# Designing a nanobody against a four-helix bundle protein

The surface this nanobody covers, on a four-helix bundle protein from Pseudomonadota, is mostly helical, with a short loop alongside. It mixes leucines and alanines with charged side chains of both signs.

Target sequence: MSGFGNYARRAKEIEREIFLRGLALGVDWDDPIRLRALARHALSCKPGCVDSLFRSALSEDKLTAELFALSELMLHTMRQSAQIDVNTSAGKTWKAFGRALYQEAELLAQSKG

Starting nanobody: EVQLVESGGRLVRTGGSLRLSCAASGDIFSIVVLGWFRQAPGKEREVVAEINRTVDSSWHADFVKGRFTISRDNAKNTVYLQMNSLKPEDTAVYYCAAYLSFRSGGGFEHWGQGTQVTVSS

Co-folded model of the target and the binder:
Amino acid sequence: MSGFGNYARRAKEIEREIFLRGLALGVDWDDPIRLRALARHALSCKPGCVDSLFRSALSEDKLTAELFALSELMLHTMRQSAQIDVNTSAGKTWKAFGRALYQEAELLAQSKG
Amino acid sequence: EVQLVESGGRLVRTGGSLRLSCAASGDIFSIVVLGWFRQAPGKEREVVAEINRTVDSSWHADFVKGRFTISRDNAKNTVYLQMNSLKPEDTAVYYCAAYLSFRSGGGFEHWGQGTQVTVSS
């Protein structure tokens, strides 16, 4: 599928958006244990859970909703890049959180069995 | 299940404008990203633009930047593609597609039937 465009630029844009929201929520982007927990929470969010968080009066819930939605977008982008064998040039946060997302996605897929 | 219906494709002259619509129904809360794809005769399907359903985040392929703009109206569960400065090479069937959340299976597995855009000289 050659129609999937410039994944390197997309990865950098997604990384920036995720990084900024994580900073606002106090995420330690250098702590792989915390990144695994974040990835697990984002991928375990039921359909509609993001929408419920957006409706909350709490600003932290709205940021969490955005971060969860962006985490799903990041996983989508990583999978499309891998499918067409394109190296992304996104930075340290992308590599660390991407690893956490892949690891947790694999574990969650096994438990669905 | 998610259902997607495209509309708005027609014949337009070079330099013209056109807006495509994609109405989503069914399990819309499972949708993470909606995208526009196109396929010209004898060519591979290619992504044109994507928009996140909930976050203000969109992306456009380099070959349409400055000419096409993706947008959404969540009250109507509808995504749009505004196409300006149309060229004959934009002639294609345009498809709307939905990427579902990981818990809903993931992937671009839900596609509309397509709407034909033809750009004449």

Residues are numbered sequentially along each chain, not by an antibody scheme. Of the nanobody's three binding loops, CDR1 starts against target P47, G48, D51 and E72, CDR2 reaches from R10 to F54, and CDR3 meets H76, L43 to K46, and the helix bearing A105 and L108.

All structures and binding effects here are computed, not measured. Each variant is built on the parent sequence, meaning the best design so far.

Variant 1. R103L, in CDR3, brings a large predicted gain in binding. The arginine lies along target L43 to K46, with hydrogen bonds to S44 and K112. Leucine keeps only the packing on S44 and K46, while binder F102 picks up target L75. Losing hydrogen bonds may be a fair price for removing a positive charge near the target's K46 and K112. This becomes the parent sequence.

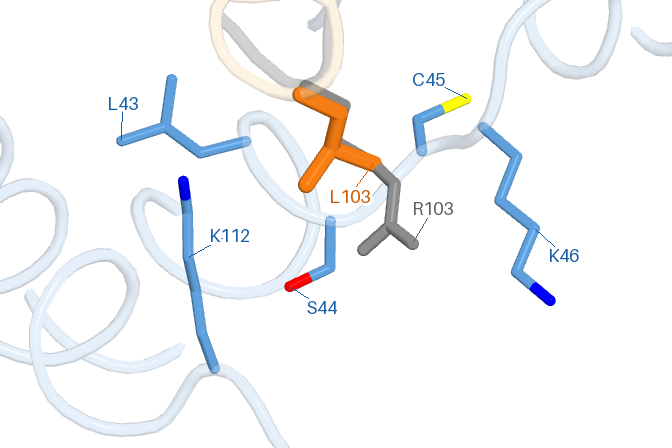
R103L beside target L43 to K46 and K112, with the old side chain in gray, the new one in orange and target residues in blue. Only one of the repeated predictions is pictured each time, with dashes for its possible hydrogen bonds; the text follows the consensus of the predictions, so the two can differ.

Variant 2. Judged against the parent sequence, S57T, F102Y and L103R confer much weaker predicted binding. In CDR2, position 57 still just grazes target L73. In CDR3, tyrosine adds a hydrogen bond to the backbone of target A105 but loses L43. The returning arginine reverses the previous gain, so it is a likely contributor.

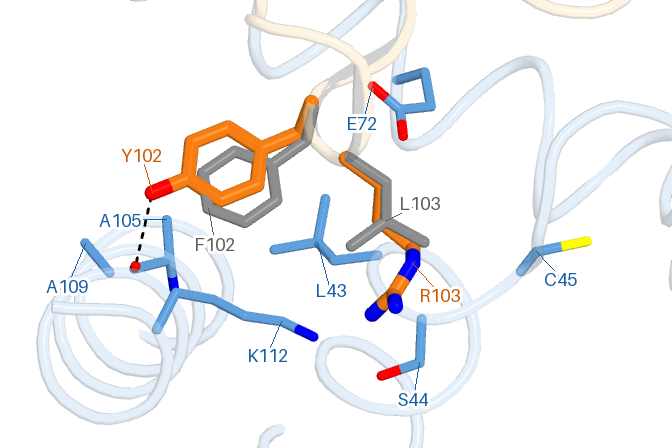
F102Y and L103R near target L43, S44, E72, A105 and K112.

Variant 3. Engineered into the parent sequence, L103Q roughly preserves predicted binding. Glutamine still rests on target S44 and K46 and adds hydrogen bonds to K112 and the L43 backbone, while binder F102 loses target L75. Since a polar residue does about as well as a greasy one, being rid of arginine seems to be what counts. The parent sequence keeps leucine.

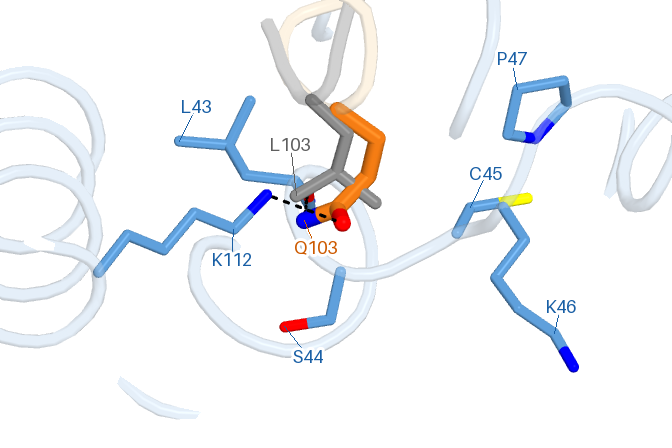
L103Q with target L43 to P47 and K112.

Variant 4. Taken together, F29I, V33T and Y99I are expected to bind far less tightly than the parent sequence. Beforehand, CDR1's F29 covers target P47, G48 and D51, its neighbor V33 brushes target L73 and H76, and CDR3's Y99 leans on H76. The variant cannot be placed reliably on the target, so its contacts are unknown. Losing two aromatic rings may remove too much packing.

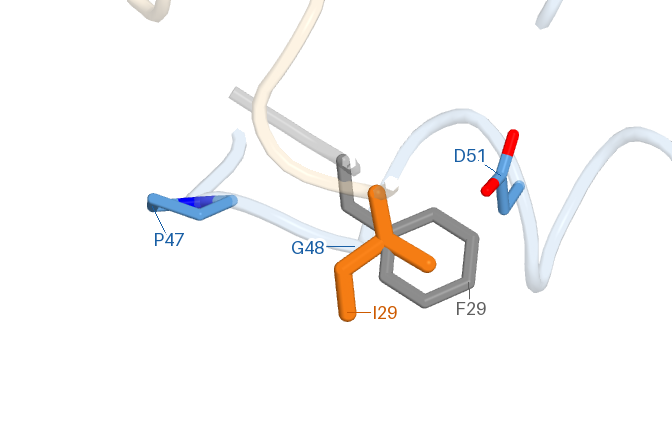
F29I with target P47, G48 and D51.

Variant 5. After S57L and S58T in CDR2, predicted binding improves. Serine 57 hardly reaches target L73, whereas leucine packs against E13, plausibly along the carbon portion of that glutamate. Position 58 goes from no stable contact to brushing E13, and binder T54 gains target A69. Extra buried surface could explain the gain, though neither mutation is tested alone. Both join the parent sequence.

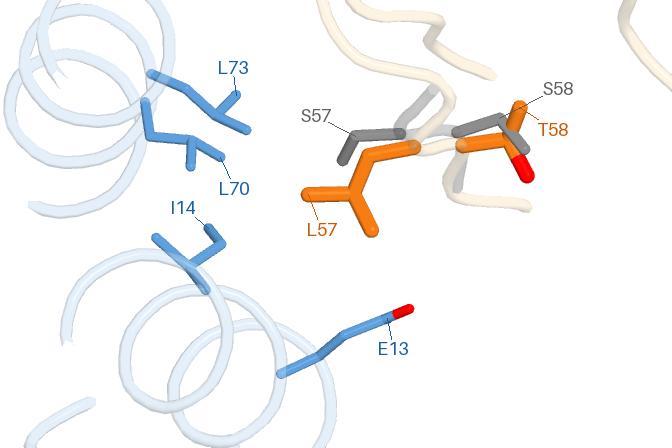
S57L and S58T with target E13, I14, L70 and L73.

Variant 6. For V32I in CDR1 and Y99H in CDR3, the computed consequence is a large loss of binding. Each keeps its target partner, E72 and H76 respectively, but contacts change elsewhere. Binder F29 leaves target P47 and G48, and binder T54 trades target V50 for E66. New contacts with target P47 and I14, from binder S30 and L57, apparently do not compensate.

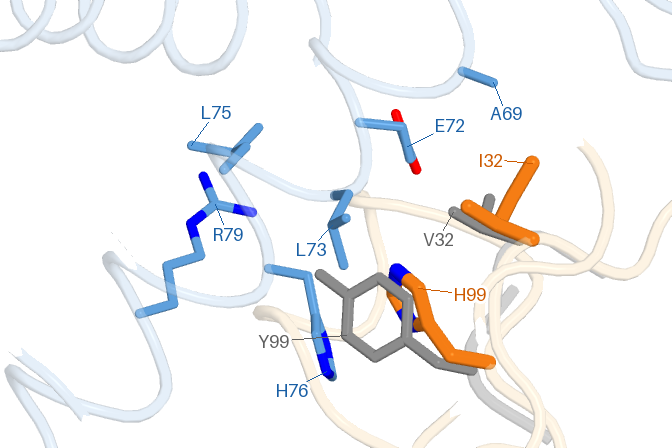
V32I and Y99H near target A69, E72, H76 and R79.

Variant 7. Compared with the parent sequence, L57K, F102V and L103R diminish predicted binding. The lysine leaves target E13 for L73 and a salt bridge with E17. Valine at 102 gains target L75 but gives up R79, L108 and the backbone hydrogen bond to E72. That smaller side chain, plus an arginine back beside target K46, may outweigh any benefit from the salt bridge.

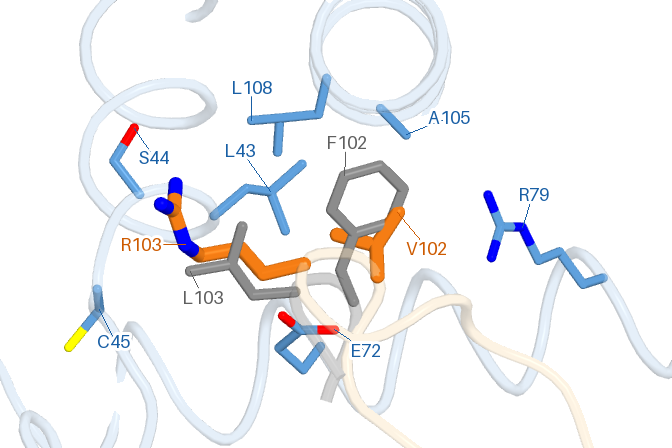
F102V and L103R near target L43, S44, E72, R79, A105 and L108.

Variant 8. Introduced on its own, Y99H loosens modelled binding. Histidine still meets target H76, but binder F29 again loses target P47 and G48, and binder T54 loses target V50. The larger tyrosine ring may help seat the other loops. The drop is smaller than in variant 6, suggesting that V32I adds a cost there.

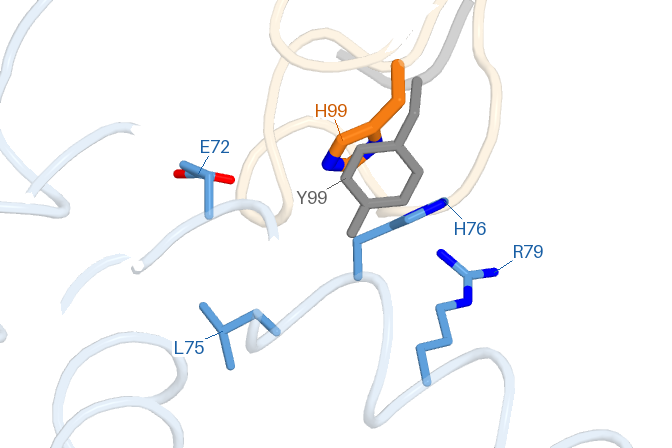
Y99H with target E72, L75, H76 and R79.

Variant 9. The variant carrying F29S and V32L in CDR1 is expected to bind less tightly than the parent sequence. Serine only skims target P47, G48 and D51, which phenylalanine covers, while leucine at 32 keeps target E72 and adds A69. Lost packing on the target loop could be responsible, as could extra bulk at 32.

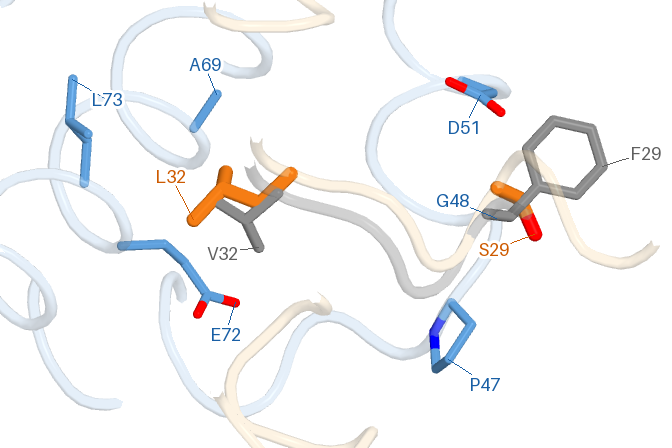
F29S and V32L near target P47, G48, D51, A69 and E72.

Variant 10. With R53E, V55I and F102V, predicted binding falls sharply. In CDR2, R53 forms a salt bridge with target D51; glutamate makes no lasting contact and may be repelled. Isoleucine at 55 keeps target E66 and L70, while valine at 102 loses target R79 and A105. Both the charge reversal and the missing ring are plausible causes.

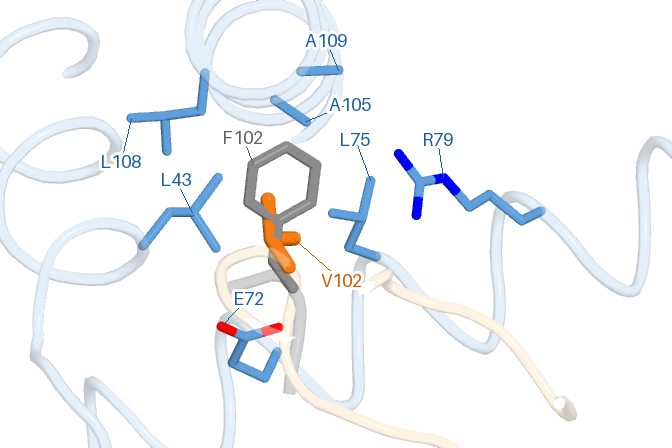
F102V near target L43, E72, R79, A105 and L108.

Variant 11. Combining V32I, N52I and F102Y, one in each loop, produces a large predicted loss. Position 32 stays on target E72, and isoleucine at 52 presses on target L73, which asparagine only brushes. Tyrosine retains just the backbone hydrogen bond to E72. The nanobody shifts, breaking the hydrogen bond from its E50 to target H76 and pulling its T54 off target V50 and A69, which suggests a poorer overall fit.

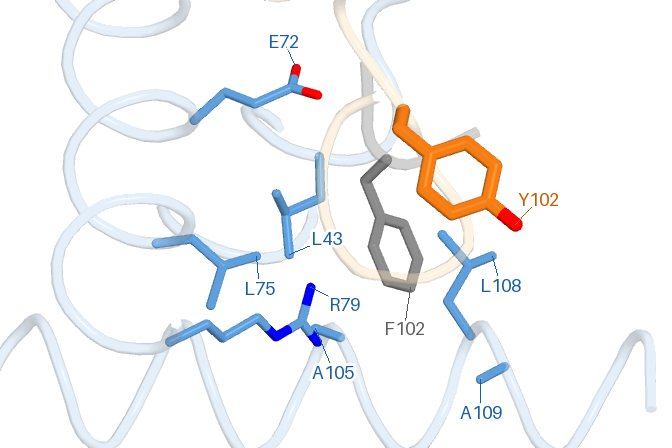
F102Y near target L43, E72, R79, A105 and L108.

Variant 12. Set against the parent sequence, F29E, S30K and F102W confer improved predicted binding. In CDR1, glutamate keeps target P47 and G48 but loses D51, and lysine firms up a faint contact with P47. In CDR3, tryptophan exchanges target L43 for L75, keeps E72, R79, A105 and L108, and hydrogen bonds to the A105 backbone. Its broad ring and NH donor seem suited to this patch, but the credit belongs to the trio. All three enter the parent sequence.

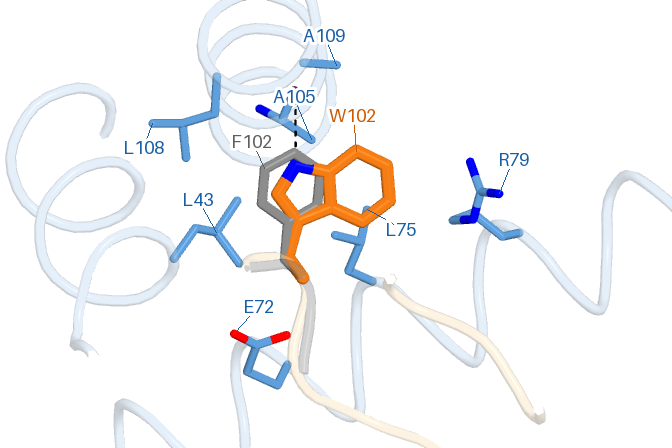
F102W near target L43, E72, L75, R79, A105 and L108.

Variant 13. Built into the parent sequence, R53N and Y99E greatly weaken modelled binding. No dependable binding geometry emerges, so only the old contacts offer clues. The mutations remove the positive charge paired with target D51 and the ring resting on target H76, and may also put a negative charge near target E72.

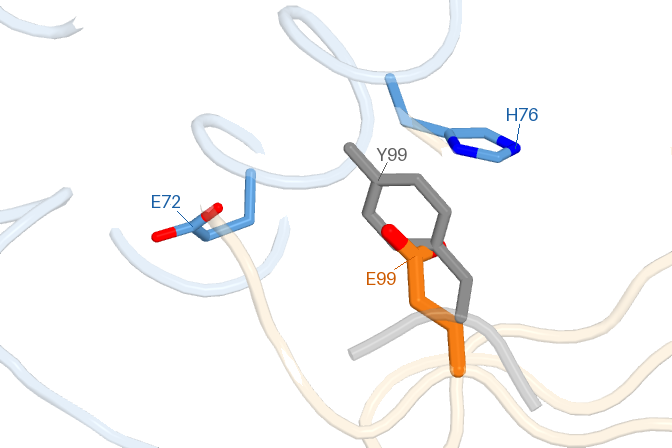
Y99E with target E72 and H76.

Variant 14. As a pair, T54R in CDR2 and S101K in CDR3 are expected to weaken binding. Arginine gains a salt bridge to target D51 and keeps target F54, but loses target V50 and A69. Lysine turns a glancing contact with target E72 into a salt bridge and reaches C45 and P47. The added contacts do not explain the loss; perhaps they fail to repay the cost of stripping water from the new charges.

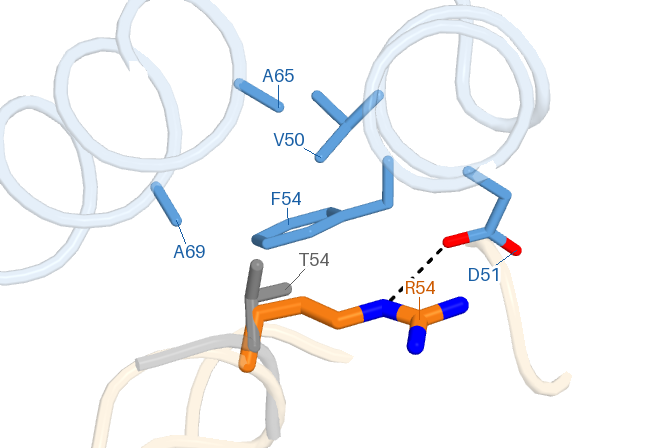
T54R with target V50, D51, F54, A65 and A69.

Variant 15. After E50N in CDR2, predicted binding is greatly reduced. The glutamate forms a salt bridge with target R10 and both packs against and hydrogen bonds to H76. With asparagine, which is shorter and neutral, the nanobody's placement becomes uncertain. Because this mutation comes alone, it points to binder E50 as an anchor.

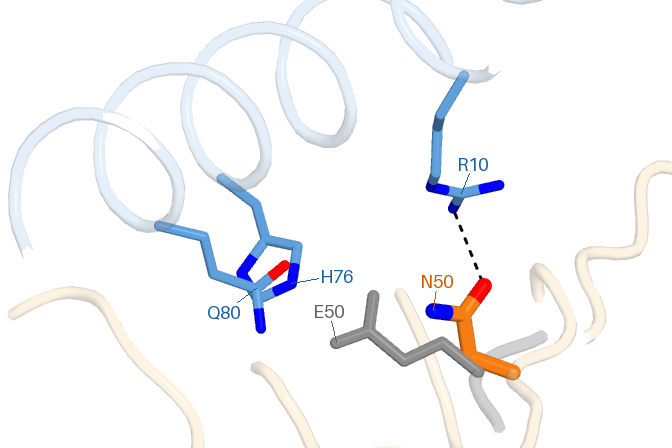
E50N with target R10, H76 and Q80.

Variant 16. For N52T in CDR2, the computed result is a large loss of binding. Asparagine lightly touches target A69 and L73, whereas threonine packs on L73 and the nanobody moves. Binder W59 gains contacts, but binder E50 loses its hydrogen bond to target H76, and binder T54 loses target V50 and A69. Variant 11 shows the same losses with isoleucine, so side chains that branch near the backbone may fit poorly here.

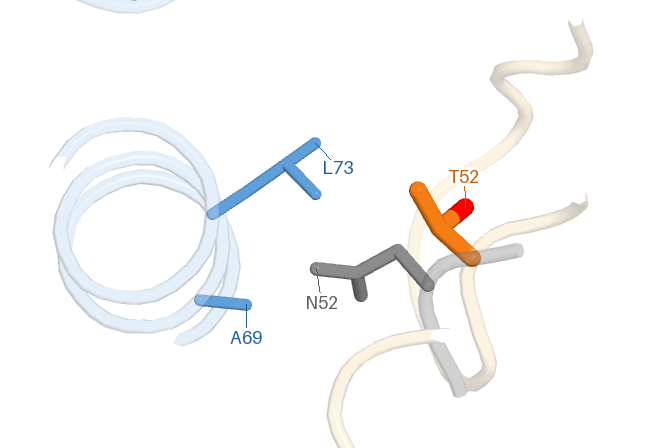
N52T with target A69 and L73.

The best design overall is variant 12, which carries F29E, S30K, S57L, S58T, F102W and R103L. It is predicted to bind far better than the starting nanobody, with a confidently modelled interface.

Final sequence: EVQLVESGGRLVRTGGSLRLSCAASGDIEKIVVLGWFRQAPGKEREVVAEINRTVDLTWHADFVKGRFTISRDNAKNTVYLQMNSLKPEDTAVYYCAAYLSWLSGGGFEHWGQGTQVTVSS

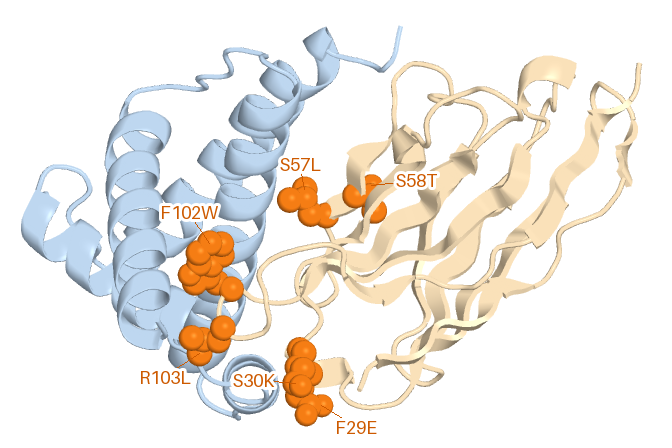
The final complex, with the target in pale blue, the binder in pale orange and side chains that differ from the start as orange spheres.

So what does this target want from a binder? In CDR2, the predictions favor glutamate at 50, facing target R10 and H76, and asparagine at 52, despite its light contact. Evidence from combined mutations also supports arginine at 53 opposite target D51, a compact threonine at 54, and leucine and threonine at 57 and 58 near target E13.

In CDR3, they favor tyrosine at 99 against target H76 and an uncharged residue, leucine or glutamine, at 103. The best design also places tryptophan at 102 against target L75, R79, A105 and L108, together with glutamate and lysine at 29 and 30 by target P47, though their separate contributions are unknown.

The predictions argue against arginine at 103, losing the charge at 50, threonine or isoleucine at 52, smaller residues at 99 and, less certainly, enlarging valine 32 or shrinking the ring at 102. On this surface, an extra salt bridge or hydrogen bond is no guarantee of better predicted binding, especially when existing contacts are lost along the way.